# Mutating a nanobody against an MGMT family protein

The target, an MGMT family protein from Glycomycetaceae: MQEHEWSEQVEEVLNRLPEGTWTSYGELAELVGTGPRQVARFLAQGYGVANAFRVLRSNGTVSDGFRWSNPTYPDVHDALRCAGIRLSTNRVADSAQRLDAEELRELLKPDFEAHS

The starting nanobody: QVQLVESGGGSVQAGGSLRLSCAASGVIDSIIRMGWFRQAPGKQREFVAAIRVGVPFTYYADSVKGRFTITRDNAKNTMYLQMDSLKPEDTAVYYCNAVELLEGGDWYDYWGQGTQVTVSS

A model of the two together, with the target as the first chain:
Amino acid sequence: MQEHEWSEQVEEVLNRLPEGTWTSYGELAELVGTGPRQVARFLAQGYGVANAFRVLRSNGTVSDGFRWSNPTYPDVHDALRCAGIRLSTNRVADSAQRLDAEELRELLKPDFEAHS
Amino acid sequence: QVQLVESGGGSVQAGGSLRLSCAASGVIDSIIRMGWFRQAPGKQREFVAAIRVGVPFTYYADSVKGRFTITRDNAKNTMYLQMDSLKPEDTAVYYCNAVELLEGGDWYDYWGQGTQVTVSS
């Protein structure tokens, strides 16, 4: 799959993430058939990708290389909490809120309807 | 450990409705997803529907979308499958599934014993 095709799928699935959910670089990579570092590079370059801050390491931590595209944006951990993601005292996202690649694939289906 | 008990199966004519229930008991605090699978004679077990605990996410197999509805009563720890517009191809043993999030991040599946649904033409 060419990068522009899988990058559109990544943008679409992140746009459809249910409230209070997050996913990992590895789960996105599995979804679209690429590597986690390729996904991380795309997200670091893709200004305005919705919910990019909700993509974390598999253990629930923010990547050391994470940077907002706009440096005036809030602390990423505060943004995660505002998105309904529970964080431990060590700033680790609740694993019960992580979506896996199979669940992400359900979000990409053309007839998926988000309900809350 | 978790115990799952299905109920509500039975026989119905095509076009009819049934409602399945799955009551979860035991140590259930770590359950993150519940769902239904089915197995017709001579076929592999197939996914039907799932609902997450604690996040607003439900999803269905394509073959049942628009006809089946999965819900959960948090207070009773009971999941339901409303099956409308039933077809003979929905005939199967329906199994309740629950997924526990273990310490260390692994997921563990629990299964009920199954309930028979028979749809006659």

Numbering runs sequentially along each chain, rather than by an antibody scheme. Residues belong to the nanobody unless marked as the target's. All structures, and all judgments of whether binding rises, falls or holds steady, come from computation rather than measurement.

The site spans helices and loops of the target, mixing acidic residues (D100, E103, E106) with hydrophobic ones (P18, L99, L107, F112). The nanobody's CDR2 lies across both kinds, while CDR1 and CDR3 sit near target A96. Framework D62 and K65 form salt bridges with target K109 and D111, respectively.

Each design mutates the running best, initially the starting nanobody.

## R52S

In CDR2, R52 hydrogen-bonds to the backbone of target A96 and R98 and forms a salt bridge with target E103. With R52S, the predicted interface is far worse than the starting one, so the mutation is dropped. No reliable binding pose emerges. Serine is short and neutral, and probably cannot reach or replace those partners.

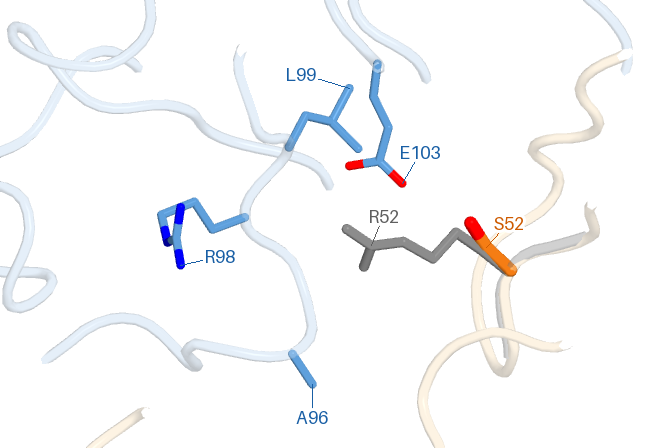
R52S overlaid on the earlier pose, with the old side chain gray, the new one orange, and target A96, R98, L99 and E103 blue. Only one of the repeated predictions is pictured each time, with dashes for its possible hydrogen bonds; the text follows the consensus of the predictions, so the two can differ.

## V99R

V99, in CDR3, has no consistent contact with the target. The prediction for V99R is enhanced binding, and this becomes the running best. R99 forms a salt bridge with target D100, suggesting that a long, positive side chain makes use of nearby acidity. G105 also gains a backbone hydrogen bond to target R98, while W107 leaves target D100.

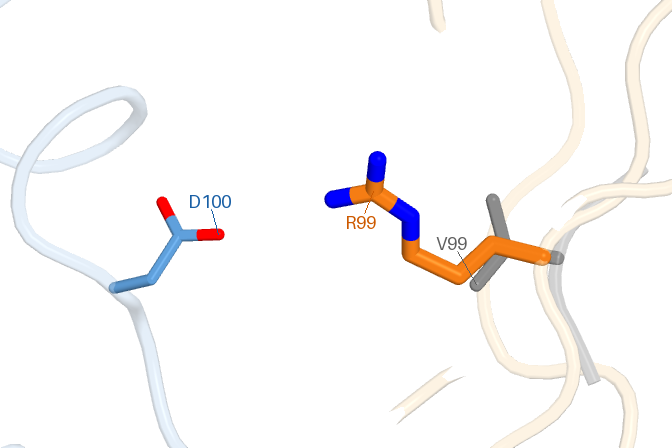
V99R with target D100.

## R52K and F57L

This design alters R52's polar network along with CDR2's F57, which rests against target P18, L99, E103, L107 and F112. If we introduce R52K and F57L, we expect much looser binding, so neither stays. The complex has no dependable pose. Both side chains shrink, and either could be responsible.

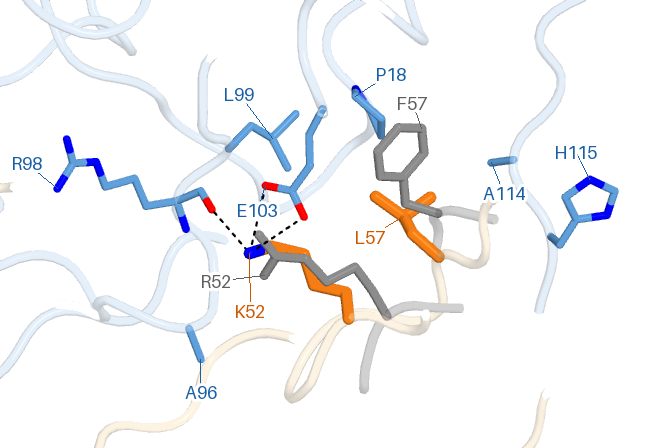
R52K and F57L near target P18, A96, R98, L99 and E103.

## F57K and G105A

F57 covers the hydrophobic patch, and G105 in CDR3 makes its backbone hydrogen bond to target R98. F57K with G105A is predicted to be highly unfavorable and is discarded. The nanobody cannot be placed with confidence. Lysine brings charge to a largely nonpolar surface, and alanine may restrict the loop, but their effects cannot be separated.

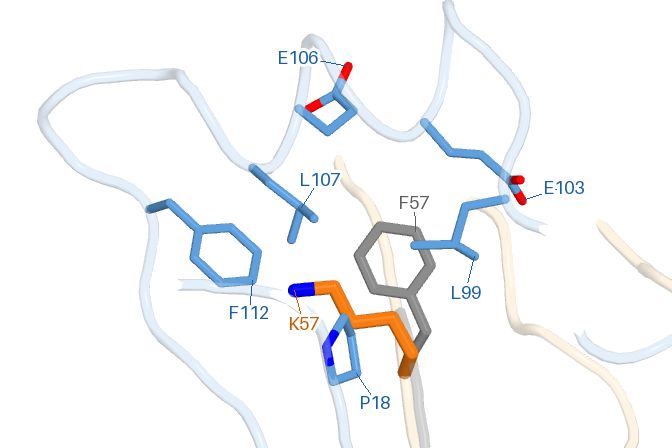
F57K overlaid on the earlier pose, near target P18, L99, L107 and F112.

## F57R

Here only F57, the ring on that patch, changes. F57R greatly weakens predicted binding, and phenylalanine stays. No convincing pose is found. Although target E103 is close, a flexible, charged arginine is probably a poor substitute for a ring among hydrophobic neighbors.

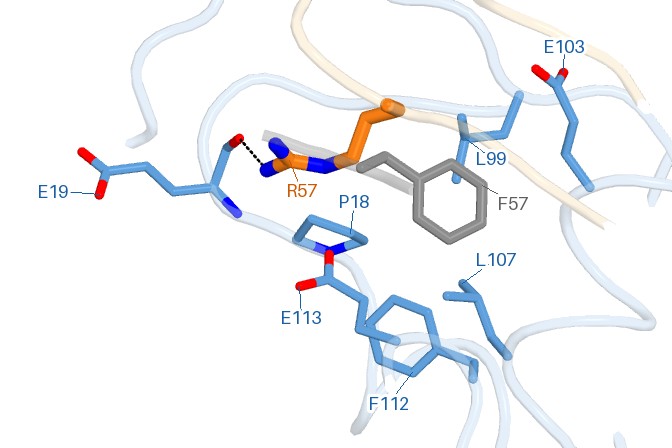
F57R near target P18, L99, E103, L107 and F112.

## Y59K and G105E

Y59, in CDR2, lies against target E103 and E106, while G105 bonds to target R98. The Y59K and G105E variant is predicted to perform far worse than the running best and is set aside. Its pose is uncertain. Lysine might seem suited to the glutamates, but it gives up a flat packing surface; the CDR3 mutation could equally be at fault.

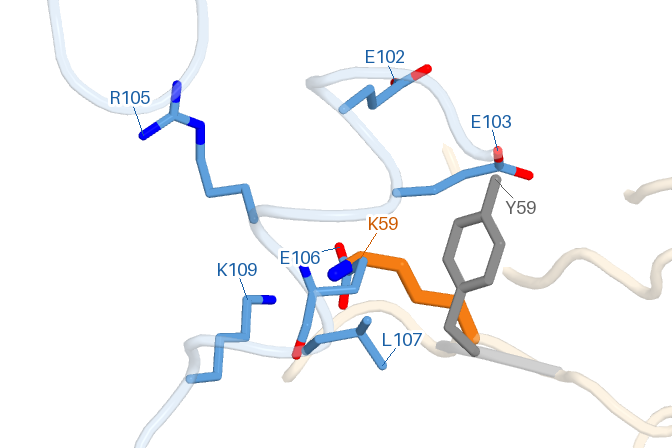
Y59K overlaid on the earlier pose, near target E102, E103 and E106.

## Y59W and L101Q

Y59 touches the two target glutamates, and CDR3's L101 leans on target S95 and A96. With Y59W and L101Q, the modelled interface is far worse, and the running best stands. W59 keeps both partners, but Q101 only grazes target S95, A96 and R98. R52 adds packing against target E103, while D62 loses its salt bridge to target K109. Extra bulk at 59 or looser packing at 101 could contribute.

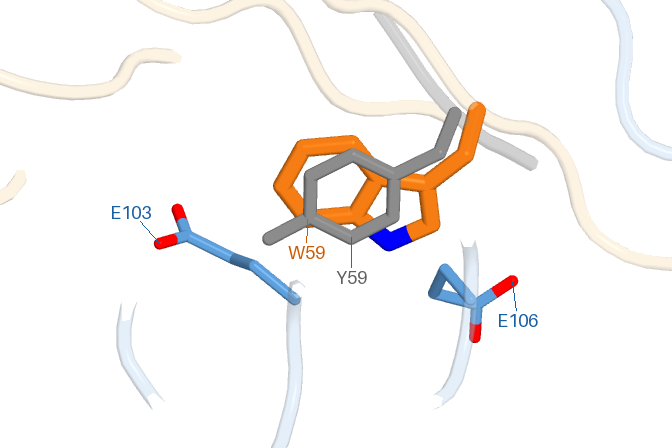
Y59W with target E103 and E106.

## R52K

R52 bridges the target's backbone and E103, and this time it is mutated alone. R52K is predicted to reduce binding sharply and is rejected. No trustworthy pose remains, even though the positive charge is preserved. Arginine's longer reach and forked guanidinium group probably engage several acceptors at once in a way lysine cannot.

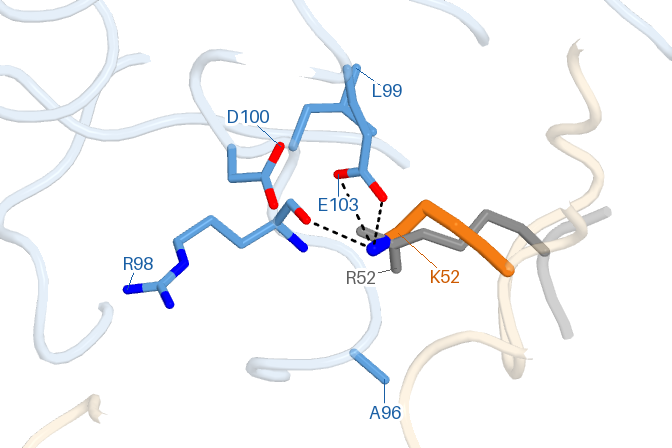
R52K near target A96, R98, D100 and E103.

## T58I and E103N

Neither T58 in CDR2 nor the nanobody's own E103 in CDR3 consistently touches the target. If we introduce T58I and E103N, we expect tighter binding, and both join the running best. Neither new residue makes a stable contact in this model, so contacts do not explain the gain. Removing a negative charge may help near an acidic site, and later models show I58 against target H115, but neither mutation is tested alone.

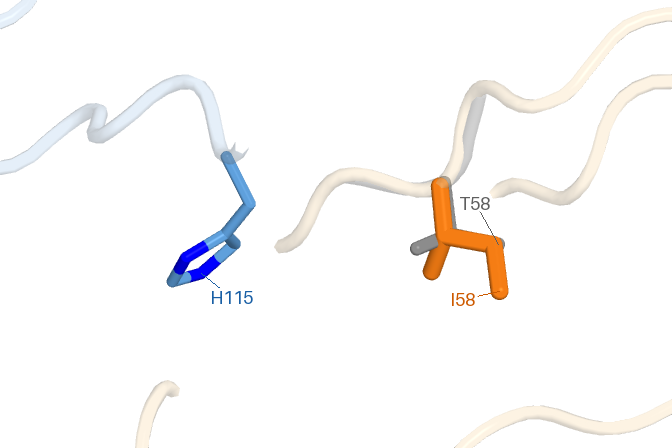
T58I with target H115.

## F57I and L101N

F57 spans the hydrophobic patch, and L101 contacts target S95 and A96. F57I with L101N is computed to be strongly unfavorable, so neither is kept. I57 retains only target L99 and F112. N101 hydrogen-bonds to target S95 and P56 to the backbone of target H115, but R52 loses its bond to target R98 and V55 leaves target Q97. The new bonds apparently cannot offset the losses.

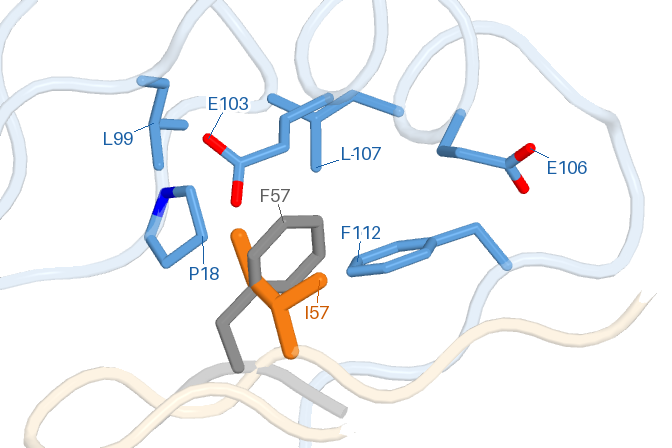
F57I near target P18, L99, L107 and F112.

## Y59I

Y59 rests on target E103 and E106. Y59I substantially weakens modelled binding, and tyrosine remains. I59 touches only target E106, suggesting that a short, branched side chain cannot cover this helix as tyrosine does. The earlier tryptophan design kept both contacts, though, so coverage alone does not guarantee a good result.

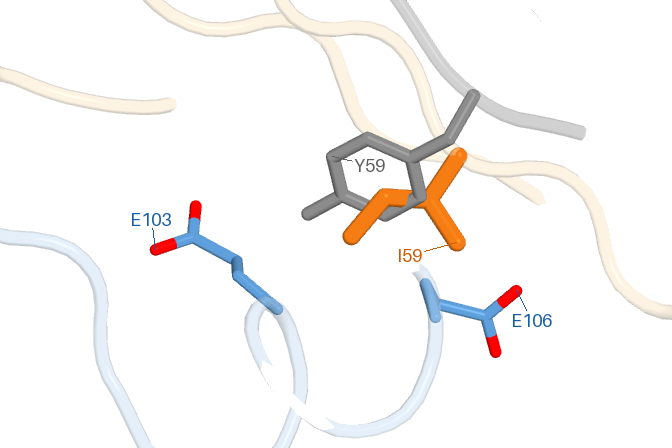
Y59I with target E103 and E106.

## R52M and V55L

R52 holds its polar network, while V55, also in CDR2, sits against target T21 and Q97. The R52M and V55L variant is expected to perform far below the running best and is dropped. It yields no reliable pose. Methionine is long but lacks charge and hydrogen-bond donors, which could suffice to explain this; leucine's effect is unknown.

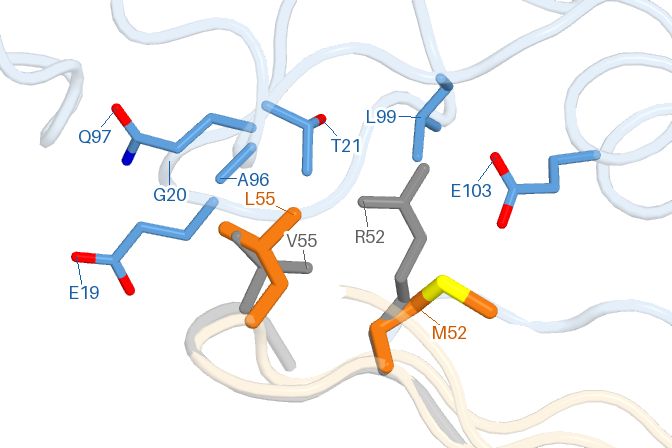
R52M and V55L overlaid on the earlier pose, near target T21, A96, Q97 and E103.

## R52W and V55T

The same residues change again: R52, bonded to target A96, R98 and E103, and V55, beside target T21 and Q97. With R52W and V55T, the predicted interface is much poorer, and both are discarded. The pose is again unresolved. Bulky, neutral tryptophan cannot form the salt bridge, a plausible cause that leaves threonine's role unclear.

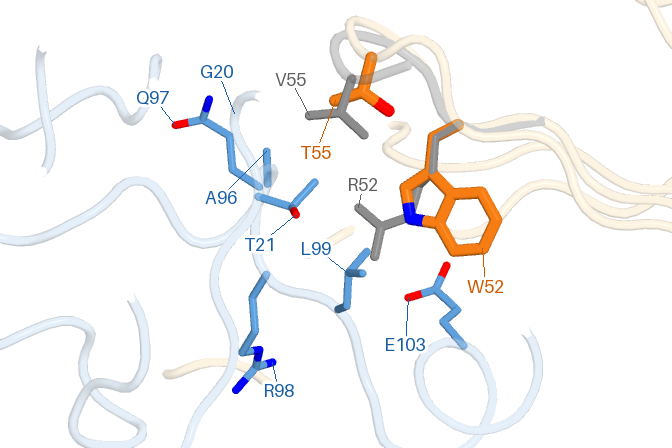
R52W and V55T overlaid on the earlier pose, near target T21, Q97, R98 and E103.

## L101G and W107R

In CDR3, L101 touches target S95 and A96, and W107 now lies against target R98. L101G with W107R is predicted to enhance binding and becomes the running best. G101 has no lasting contact, but R107 hydrogen-bonds to the backbone of target S95 and R98 and forms a salt bridge with target D100. These bonds seem to outweigh the nearby positive charge of target R98. Glycine may provide room or flexibility, so credit belongs to the pair.

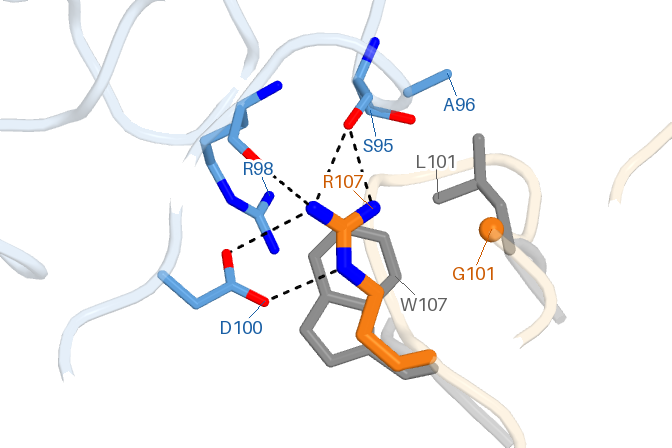
L101G and W107R with target S95, A96, R98 and D100.

## I32F and R107V

I32, in CDR1, contacts target A96, and R107 binds target S95, R98 and D100. If we introduce I32F and R107V, we expect far looser binding, so the running best is unchanged. F32 still touches target A96, but V107 loses hold of the target. R33 picks up salt bridges to target D100 and E103 without rescuing the design. Losing R107's bonds is a likely cause, though F32 may contribute.

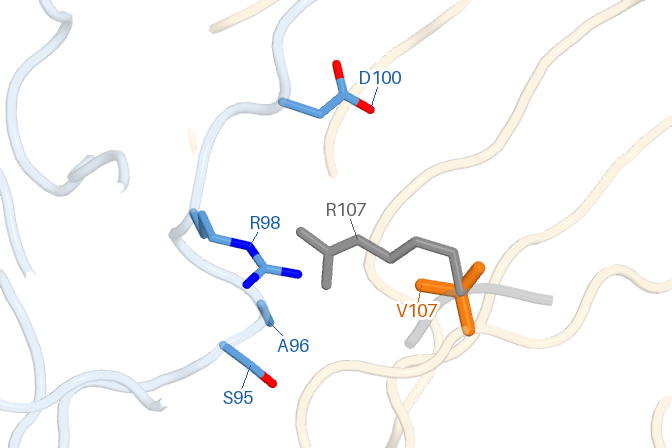
R107V near target S95, A96, R98 and D100.

## F57L and I58S

F57 covers its patch, and I58 now rests on target H115. F57L with I58S is predicted to be unfavorable, though less severely than the other rejected designs, and is not kept. L57 retains target L99, E103 and F112 but loses P18 and L107, while S58 merely brushes target F112 and H115. Both smaller side chains probably leave packing incomplete.

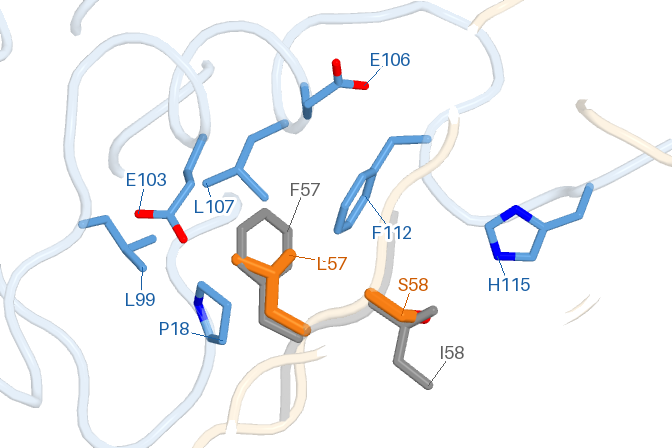
F57L and I58S near target P18, L99, L107, F112 and H115.

## P56L and Y59K

In CDR2, P56 now contacts target E19, and Y59 lies on target E103 and E106. P56L with Y59K greatly weakens predicted binding, and both are dropped. No credible pose results. Replacing proline may loosen the loop, while lysine removes the ring at 59; either could matter.

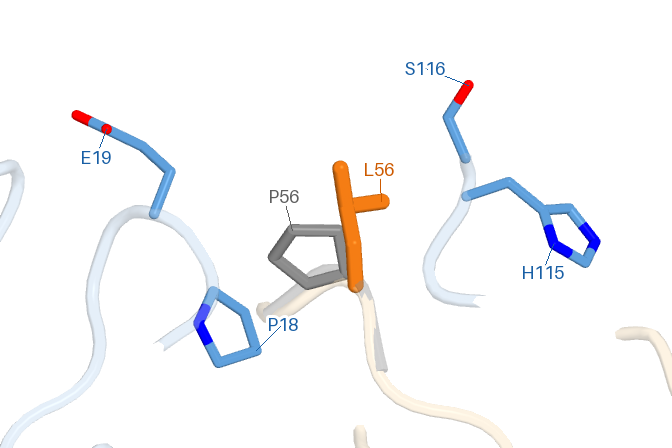
P56L near target P18, E19, H115 and S116.

## I32V and I58V

I32 touches target A96, and I58 touches target H115. The I32V and I58V variant is modelled as far worse than the running best and is set aside. V32 keeps its contact, but V58 only skims target F112. F57 loses target P18, and G105 and R107 lose hydrogen bonds to target R98 and S95, respectively. R99 gains a salt bridge to target D100, and L102 a hydrogen bond to target R98. These small trims seem to shift the wider interface.

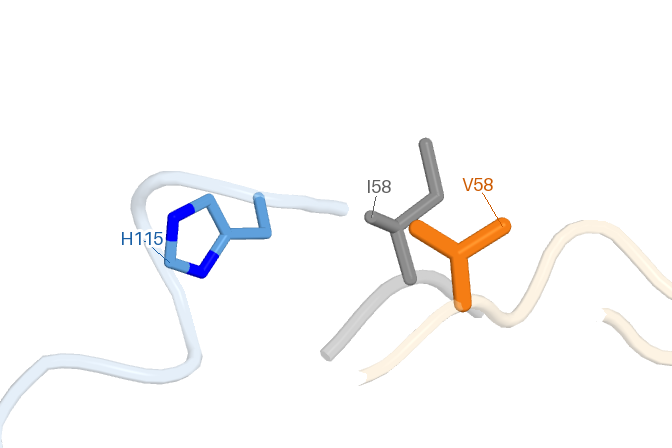
I58V with target H115.

## P56R and F57D

P56 sits against target E19, and F57 against the hydrophobic patch. With P56R and F57D, the predicted interface is far worse, so neither is adopted. The complex lacks a dependable pose. Aspartate puts negative charge among nonpolar residues and near target E103, a likely penalty whatever R56 contributes.

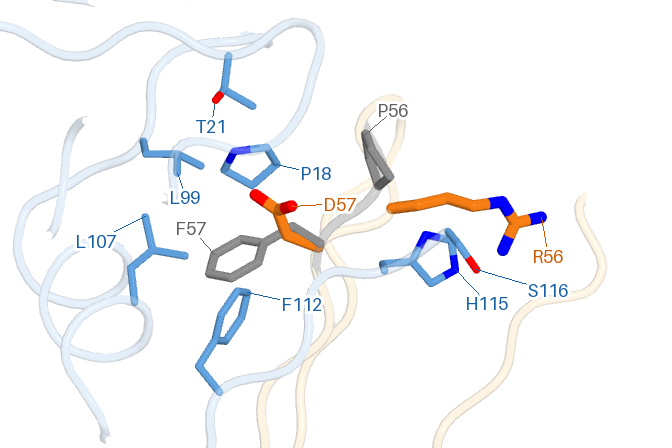
P56R and F57D overlaid on the earlier pose, near target P18, L99, L107, F112 and H115.

## The final design

The overall best carries T58I, V99R, L101G, E103N and W107R: QVQLVESGGGSVQAGGSLRLSCAASGVIDSIIRMGWFRQAPGKQREFVAAIRVGVPFIYYADSVKGRFTITRDNAKNTMYLQMDSLKPEDTAVYYCNAREGLNGGDRYDYWGQGTQVTVSS

It is predicted to bind far better than the starting nanobody, with a confidently modelled interface. R99 now pairs with target E102, while R107 pairs with target D100.

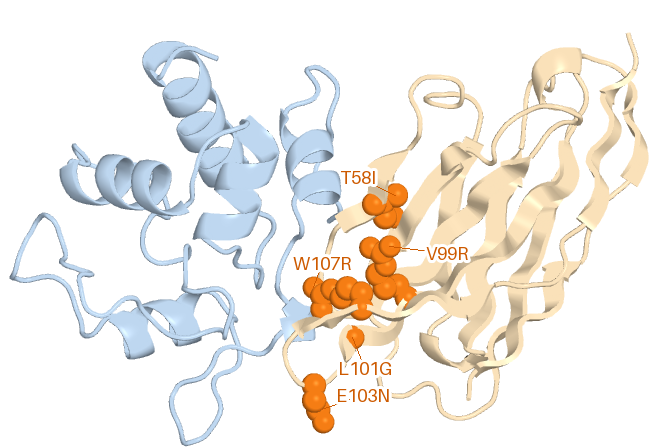
The final complex, with the target pale blue, the nanobody pale orange and the mutated side chains as orange spheres.

## What this target wants from a binder

The predictions favor a CDR2 built around R52, F57 and Y59. Position 52 calls for arginine, linking the target's backbone to its E103; even lysine falls short. Position 57 favors phenylalanine across target P18, L99, L107 and F112, and position 59 favors tyrosine along target E103 and E106. Isoleucine appears useful at 58, beside target H115, although it never changes alone.

In CDR3, the predictions favor arginines at 99 and 107 facing target E102 and D100, with R107 also bonding to the backbone. That arginine arrives together with G101, and N103 with I58, so their separate contributions remain uncertain.

The models argue against replacing R52, putting charged or smaller side chains at 57, or shortening 59. They suggest caution with G105, P56, V55 and I32, which are only mutated in pairs. Positive charge appears to help where it can reach an acidic partner, but not in place of the rings in CDR2.